The binder covers a surface of loops on a leucine-rich repeat domain-containing protein from Lentisphaerota, where histidines, tyrosines and a tryptophan lie among polar and charged side chains. The binder is a 79-residue miniprotein that meets this surface with two helices. Every structure and every effect on binding described here comes from computation, not experiment.

Target sequence: MRQEMFNGSLETIDLSHKNLKALNGCPESVEGDFLCNSNSLINLKGNPRNIKGNFYCHRNRLTSLEGAPEKVGRVFHCDHNQLTSLEGSPRIIGGDFYCSKNELISLNGSPKEVGGNFICWGNYRNFSENEIRAICKVKGKIIT

Starting binder sequence: RRRRLGRGSEEDEEELEELRKRLDRLMRRADDLAHEGNPKAEEVAKILHKAIRVASEDDVDLDEFEEALDELEAALDAA

Modelled complex:
Amino acid sequence: MRQEMFNGSLETIDLSHKNLKALNGCPESVEGDFLCNSNSLINLKGNPRNIKGNFYCHRNRLTSLEGAPEKVGRVFHCDHNQLTSLEGSPRIIGGDFYCSKNELISLNGSPKEVGGNFICWGNYRNFSENEIRAICKVKGKIIT
Amino acid sequence: RRRRLGRGSEEDEEELEELRKRLDRLMRRADDLAHEGNPKAEEVAKILHKAIRVASEDDVDLDEFEEALDELEAALDAA
Repeated sequence: MRQEMFNGSLETIDLSHKNLKALNGCPESVEGDFLCNSNSLINLKGNPRNIKGNFYCHRNRLTSLEGAPEKVGRVFHCDHNQLTSLEGSPRIIGGDFYCSKNELISLNGSPKEVGGNFICWGNYRNFSENEIRAICKVKGKIIT
Repeated sequence: RRRRLGRGSEEDEEELEELRKRLDRLMRRADDLAHEGNPKAEEVAKILHKAIRVASEDDVDLDEFEEALDELEAALDAA
């Protein structure tokens, strides 16, 4: 039933800029991109569990990434939130990982694999490249 | 002309929000470029990160932000 409402392997779901406080009724799988950025979300509960495209959740009020899918096929963008650690992050991110402009003091919960760049400037602590590569396999560059 | 910051007036706040929406769209184009393996992807990524840094200042300069987005869009168009 939900699959009939979510049609097509290339379909993007755009819930950005809608003043949302919670996610509701999202399909379990998204073949395209999932955008929930620029809302007032405090966590990612209710989001799709499988996203093959980009996952944008930046500019919310996230204090953790609880509810995030285990794998994101392309970019995972969680800039401009209130994260103090990376608990709940996807384990595997196929593209770039953006976690800049948060309140990070710890990389606990970091993804295990990032297929692109790892971008984490503007937090409460300056994380070194060596520190990040010790916990995450980053195929691209680390930008701090 | 006085520097315009992205806060303080309703007009400036609306312009800032429109520039942020523009950045969101250009980020998607940059992501698609990288996903396709385009040889310009690294160059575009550098320009994208610059635009994001400009947009992330506490008192964002609207003219500087728009100029950064113009540069990013030009790089995307040339790719």

Helix 1 of the binder runs from target His17 and Arg59, past Tyr56 and His77, to Arg74. Helix 2 lies over target Tyr98, Lys101, Trp121 and Lys141. All mutations are in the binder, and each variant is made from and compared with the working design, the best so far.

## Variant 1

Once p.His35Asp is made, the predicted interaction with the target is severely undermined. Binder His35, on helix 1, rests against target Arg74. Aspartate might seem a natural partner for arginine, but the variant cannot be placed reliably on the target, suggesting that a ring serves better here than a negative charge.

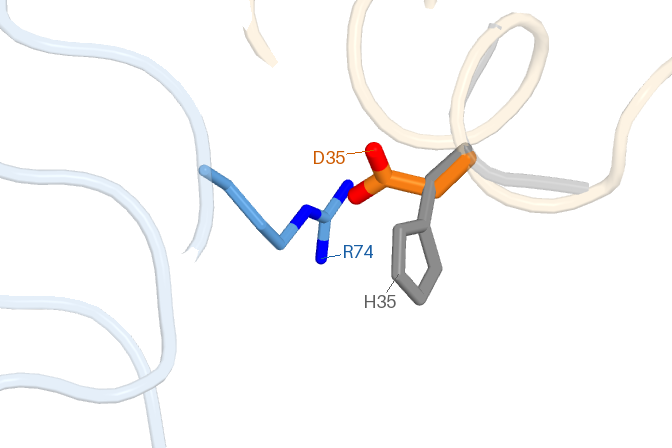
The p.His35Asp variant overlaid on the earlier design near target Arg74, with the old side chain gray, the new one orange and target residues blue. Only one of the repeated predictions is pictured each time, with dashes for its possible hydrogen bonds; the text counts only contacts that most of the models share.

## Variant 2

The model suggests that p.Met27Val leaves affinity far lower than before. Binder Met27 extends from helix 1 to target His77. Valine is shorter and less favorable in a helix, and probably cannot span that gap.

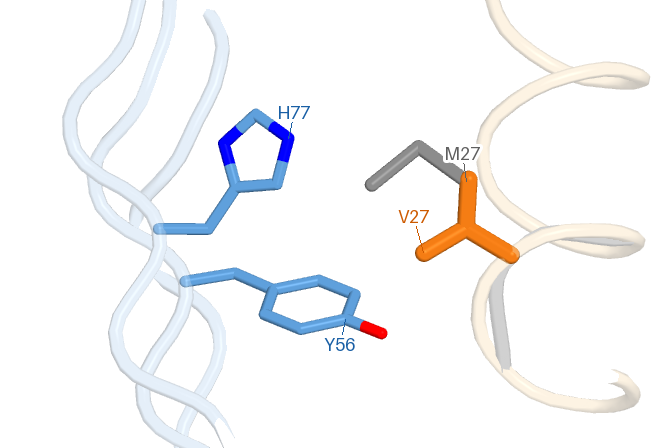
Overlay of p.Met27Val on the earlier design, with target Tyr56 and His77.

## Variant 3

For p.Asp24Lys with p.Leu48Ala, computed binding shows a large loss relative to the working design. Binder Asp24, on helix 1, hydrogen-bonds to target His17, Asn37 and His58, whereas Leu48, on helix 2, only grazes target Tyr98. A long, positive lysine seems ill suited to the aspartate's polar niche, although the two effects are not separated.

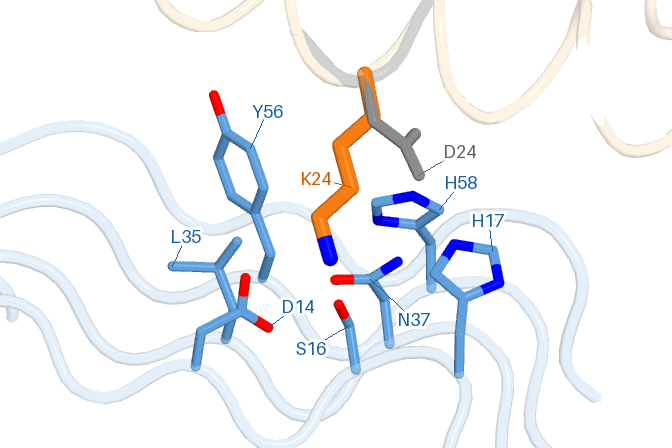
Overlay of p.Asp24Lys on the earlier design, with target His17, Asn37 and His58.

## Variant 4

With p.Asp24Ser and p.Ile52Thr in place, the modelled interaction is greatly weakened. Serine can hydrogen-bond but may be too short to reach the partners of binder Asp24. On helix 2, threonine offers less nonpolar surface where Ile52 meets target Tyr98. Either change could be responsible.

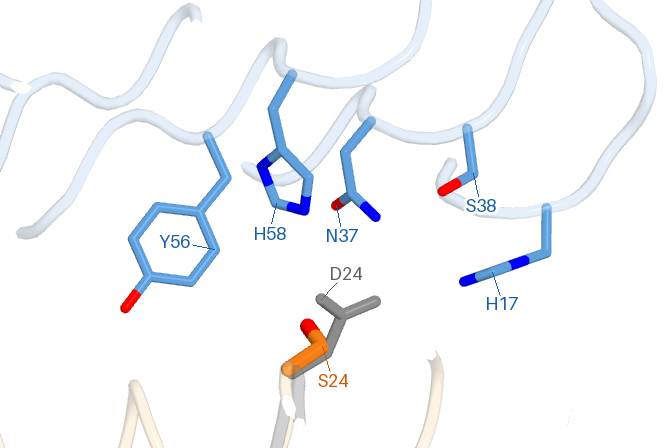
Overlay of p.Asp24Ser on the earlier design, with target His17, Asn37 and His58.

## Variant 5

The p.Glu17Asp mutation is predicted to leave affinity much lower. Binder Glu17, on helix 1, hydrogen-bonds to target His17. Aspartate keeps the charge but is one methylene shorter, so reach appears to matter.

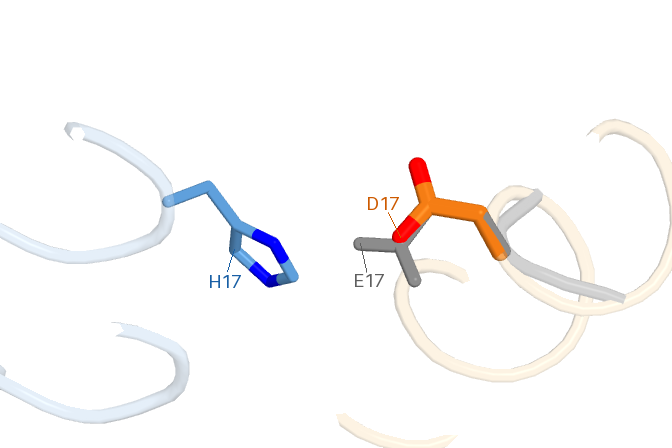
Overlay of p.Glu17Asp on the earlier design, with target His17.

## Variant 6

When p.Glu17His is examined together with p.Met27Ile, the result is a steep loss of predicted binding. The binder gives up the carboxylate that engages target His17 and the flexible chain that touches target His77. Isoleucine branches near the backbone and may share valine's difficulty, but its contribution is not isolated.

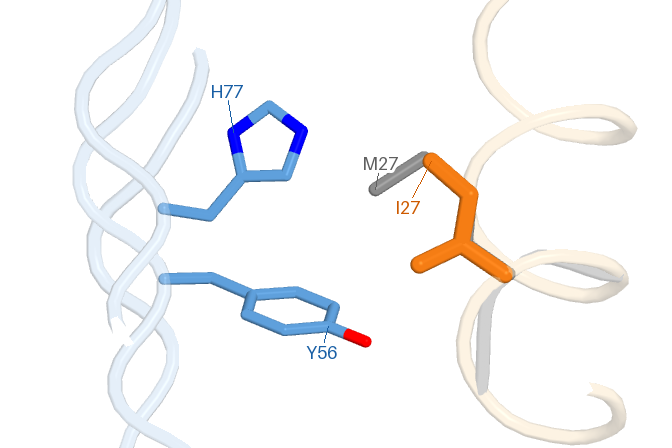
Overlay of p.Met27Ile on the earlier design, with target Tyr56 and His77.

## Variant 7

Once p.Arg20Lys and p.Met27His are made, the computed interaction deteriorates sharply. Binder Arg20, on helix 1, lies against target Arg59, and lysine would preserve that pairing of like charges. Histidine puts a rigid, polar ring where methionine meets target His77, plausibly a poor fit, though either mutation may contribute.

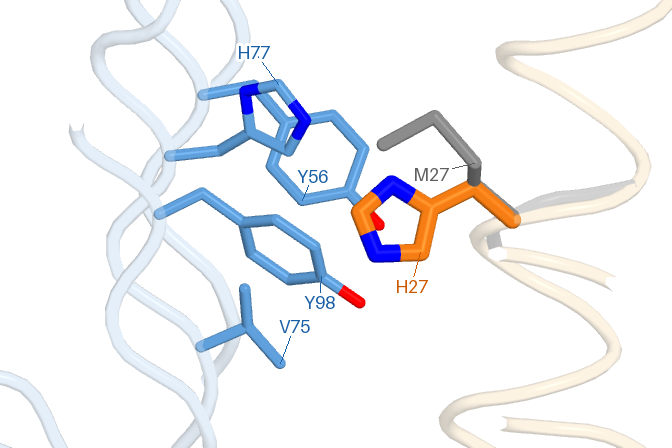
Overlay of p.Met27His on the earlier design, with target Tyr56, Val75, His77 and Tyr98.

## Variant 8

The model puts affinity far below that of the working design for p.Met27Leu with p.Lys46Arg. Binder Lys46, on helix 2, makes only glancing contact with target Lys141, and arginine retains its charge. Leucine is nonpolar and suits a helix, so if position 27 is the cause, methionine's unbranched shape may be what counts.

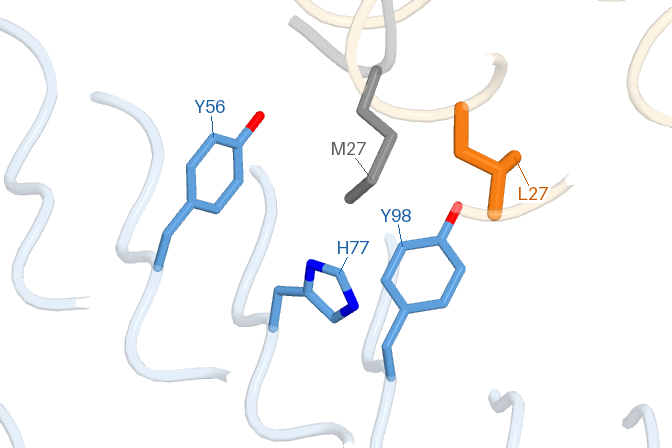
The p.Met27Leu mutation with target Tyr56, His77 and Tyr98.

## Variant 9

For p.Asp31Trp, the result is a large loss of predicted binding. Binder Asp31, on helix 1, sits against target Asn54 and Val75, hydrogen-bonds to Tyr56 and has a backbone hydrogen bond with Arg74. Tryptophan is probably too bulky for this closely surrounded site.

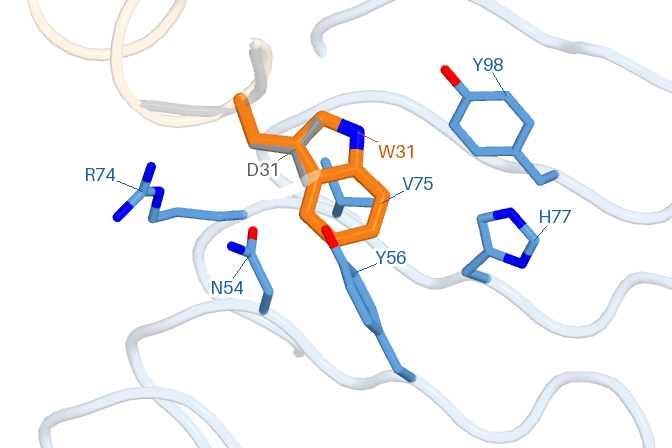
Overlay of p.Asp31Trp on the earlier design, with target Asn54, Tyr56, Arg74 and Val75.

## Variant 10

After p.Lys21Glu and p.Asp31Pro, the modelled interaction is badly undermined. The first reverses the charge of a helix 1 residue that leans on target His17. The second removes the side chain bonded to target Tyr56, and proline, lacking an amide hydrogen, may also distort the helix.

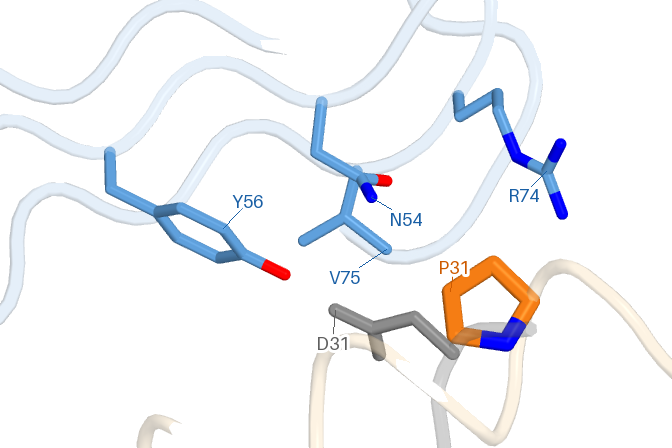
The p.Asp31Pro mutation with target Asn54, Tyr56, Arg74 and Val75.

## Variant 11

Together, p.Arg28Ser and p.Arg53Leu are expected to leave affinity much lower. Binder Arg28, on helix 1, forms a salt bridge with target Asp33 and lies along Leu35 and Tyr56, roles that serine is unlikely to fill. Binder Arg53, on helix 2, rests on target Trp121, so its replacement may add to the loss.

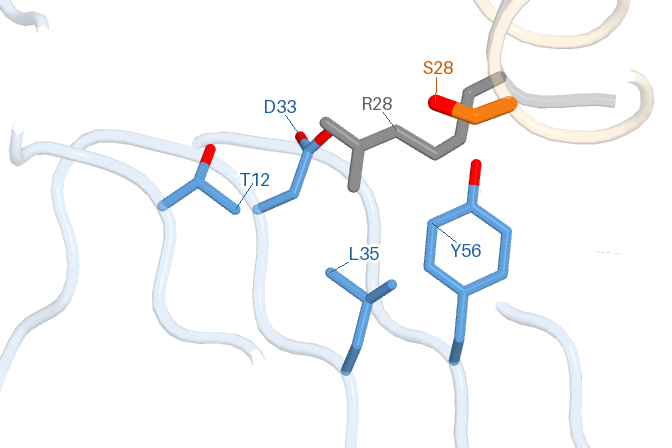
The p.Arg28Ser mutation with target Thr12, Asp33, Leu35 and Tyr56.

## Variant 12

For p.His35Tyr, predicted binding shows a gain over the working design. Tyrosine keeps the contact with target Arg74, while other contacts along helix 1 shift. Binder Met27 now also touches target Tyr56, and binder Asp31 gains a hydrogen bond to target His77 but loses its backbone bond with Arg74. Binder Asp32 comes close to the like-charged target Asp33.

The benefit may lie in this altered seating of the helix as much as in the ring itself. The variant replaces the starting sequence as the working design.

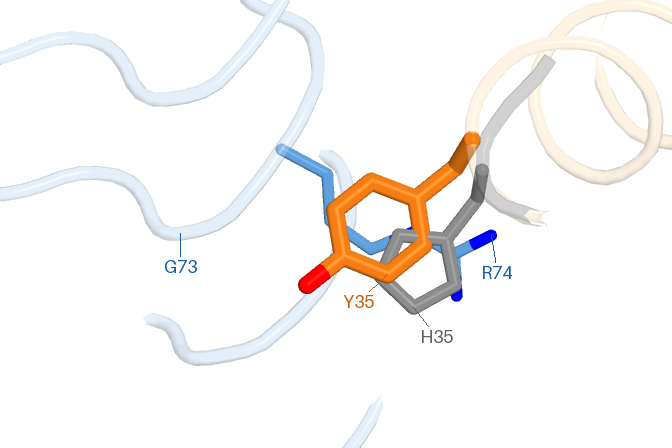
The p.His35Tyr mutation with target Gly73 and Arg74.

## Variant 13

Once p.Lys21Phe is made, the predicted interaction is much weaker. Binder Lys21 lies against target His17, which also hydrogen-bonds to binder Glu17 and Asp24. A rigid, nonpolar ring may crowd this polar cluster.

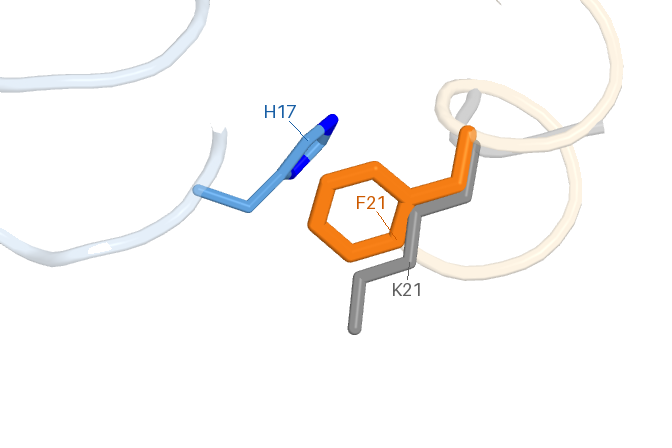
Overlay of p.Lys21Phe on the earlier design, with target His17.

## Variant 14

The model suggests that p.Asp24Asn with p.Ala55Ile leaves affinity far lower. Asparagine keeps the size of binder Asp24 but drops its charge and swaps an acceptor for a donor. Binder Ala55, on helix 2, has a backbone hydrogen bond with target Arg59, a close approach that isoleucine could obstruct. Neither explanation is tested alone.

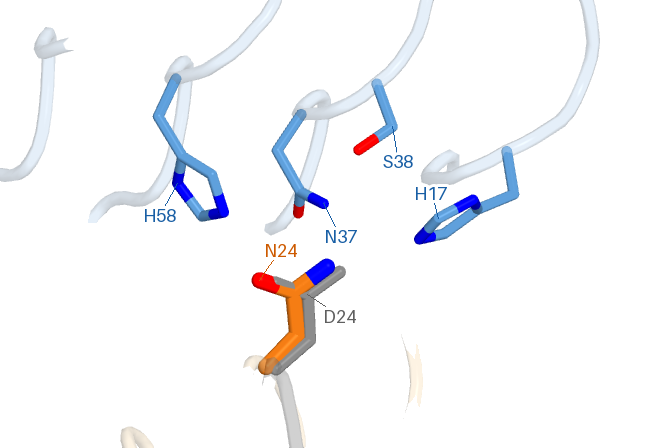
Overlay of p.Asp24Asn on the earlier design, with target His17, Asn37 and His58.

## Variant 15

Computed binding of the p.Arg28Phe variant shows a heavy loss. Phenylalanine could in principle cover target Leu35 and Tyr56, but it cannot pair with Asp33. This single mutation suggests that the salt bridge matters, consistent with the variant carrying serine here.

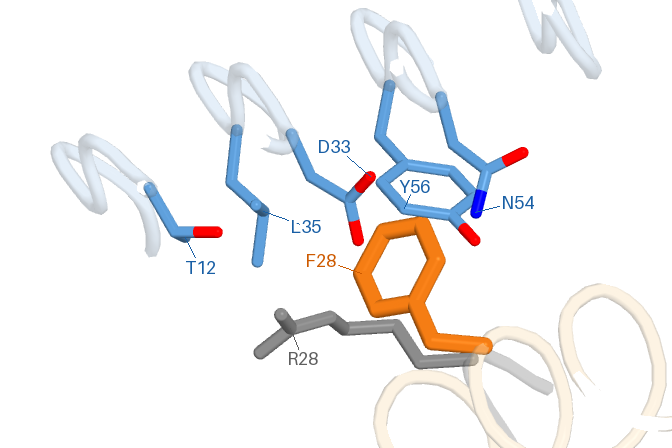
Overlay of p.Arg28Phe on the earlier design, with target Asp33, Leu35 and Tyr56.

## Variant 16

Once p.Asp31His and p.Ile52Met are made, the predicted interaction is strengthened. In the working design, binder Asp31 hydrogen-bonds to target Tyr56 and His77 and touches Val75. His31 instead bonds to target Tyr56 and Tyr98 and nestles against both tyrosines and Val75. Binder Ile52, by this stage resting on target Trp121, gives way to a methionine that contacts Tyr98. Binder Asp32 loses a hydrogen bond to target Asn54.

Histidine plausibly combines ring packing and hydrogen bonding at a size the site accepts, unlike tryptophan, but the gain cannot be assigned to either mutation alone. Both join Tyr35 in the working design.

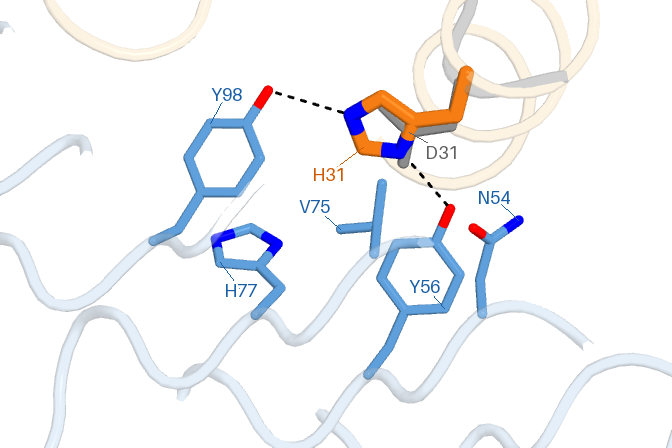
The p.Asp31His mutation with target Tyr56, Val75, His77 and Tyr98.

## Variant 17

The pair p.Arg20Leu and p.His49Lys leaves modelled affinity far lower than before. Leucine removes the positive charge beside target Arg59. On helix 2, lysine replaces a histidine that both hydrogen-bonds to and lies against target Tyr98. Losing that dual contact could outweigh any relief of repulsion.

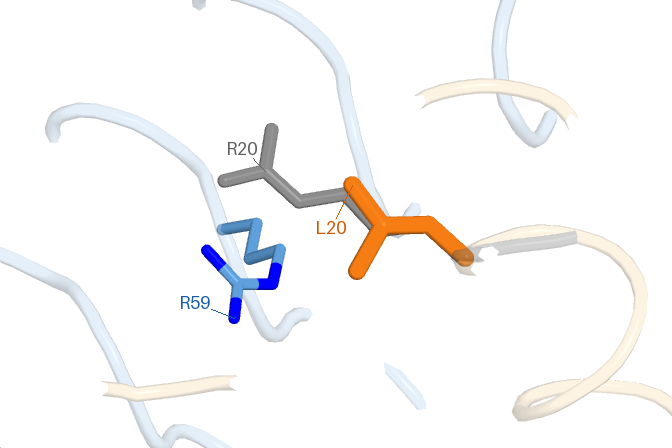
Overlay of p.Arg20Leu on the earlier design, with target Arg59.

## Variant 18

For p.Glu17Phe with p.Lys21Tyr, the result is a large loss of predicted binding. Both original binder residues contact target His17. Phenylalanine cannot reproduce the glutamate's hydrogen bond, and two rings a helical turn apart may be too bulky here.

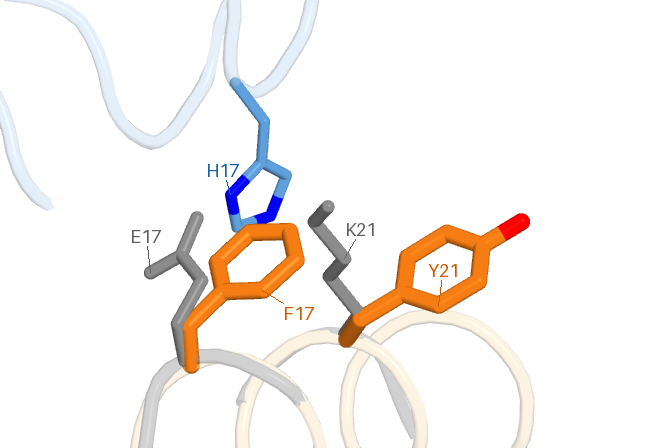
Overlay of p.Lys21Tyr and p.Glu17Phe on the earlier design, with target His17.

## Variant 19

With p.Arg20Leu and the reversion p.Tyr35His, the computed interaction is strengthened. Binder Leu20 keeps the contact with target Arg59 without presenting a like charge. The restored His35 rests on target Arg74 as tyrosine does, and binder His31 gains a backbone hydrogen bond with that arginine.

Relief of repulsion is a plausible contributor, though its effect is not separated from the reversion. The result also points to p.His49Lys as the likelier liability in variant 17. Both p.Arg20Leu and p.Tyr35His are carried forward.

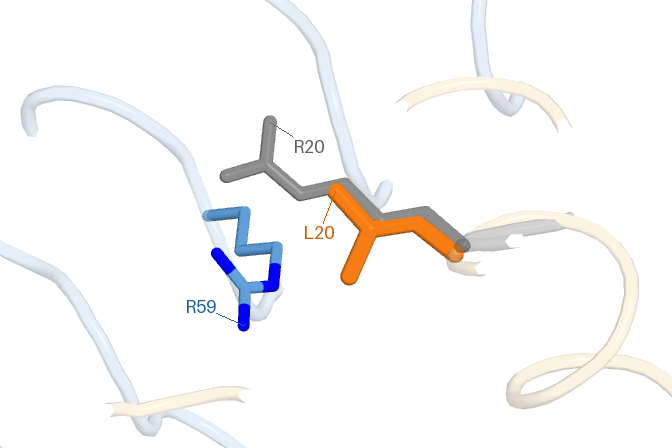
The p.Arg20Leu mutation with target Arg59.

## Final design

Variant 19 is the best overall and is predicted to bind far better than the starting design, from which it differs by p.Arg20Leu, p.Asp31His and p.Ile52Met.

Final binder sequence: RRRRLGRGSEEDEEELEELLKRLDRLMRRAHDLAHEGNPKAEEVAKILHKAMRVASEDDVDLDEFEEALDELEAALDAA

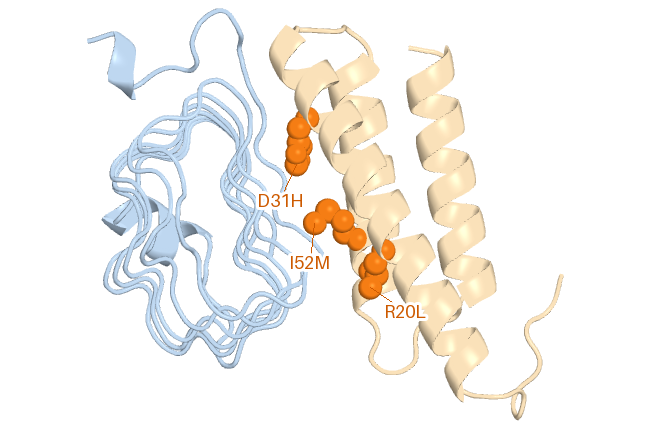
The whole final complex, with the target pale blue, the binder pale orange and side chains that differ from the start as orange spheres.

## What the target wants

On helix 1, the predictions favor Glu17, Lys21 and Asp24 around target His17, a flexible Met27 against target Tyr56 and His77, and Arg28 paired with target Asp33. Single mutations support the choices at positions 17, 21, 27 and 28, whereas Asp24 is tested only in pairs. Position 35 appears to need a ring against target Arg74, with either histidine or tyrosine serving.

The predictions also favor binder His31 against target Tyr56 and Tyr98, binder His49 and Met52 against that same Tyr98, and an uncharged Leu20 beside target Arg59, all on the evidence of paired mutations. On helix 2, Glu42 pairs with target Lys141, while Arg53 and Ser56 cover target Trp121, although their individual importance is untested.

The changes to avoid, by these predictions, are aromatic bulk around target His17, shortening Glu17, branched replacements for Met27, removing the charge of Asp24 or Arg28, aspartate at position 35, and tryptophan or probably proline at position 31.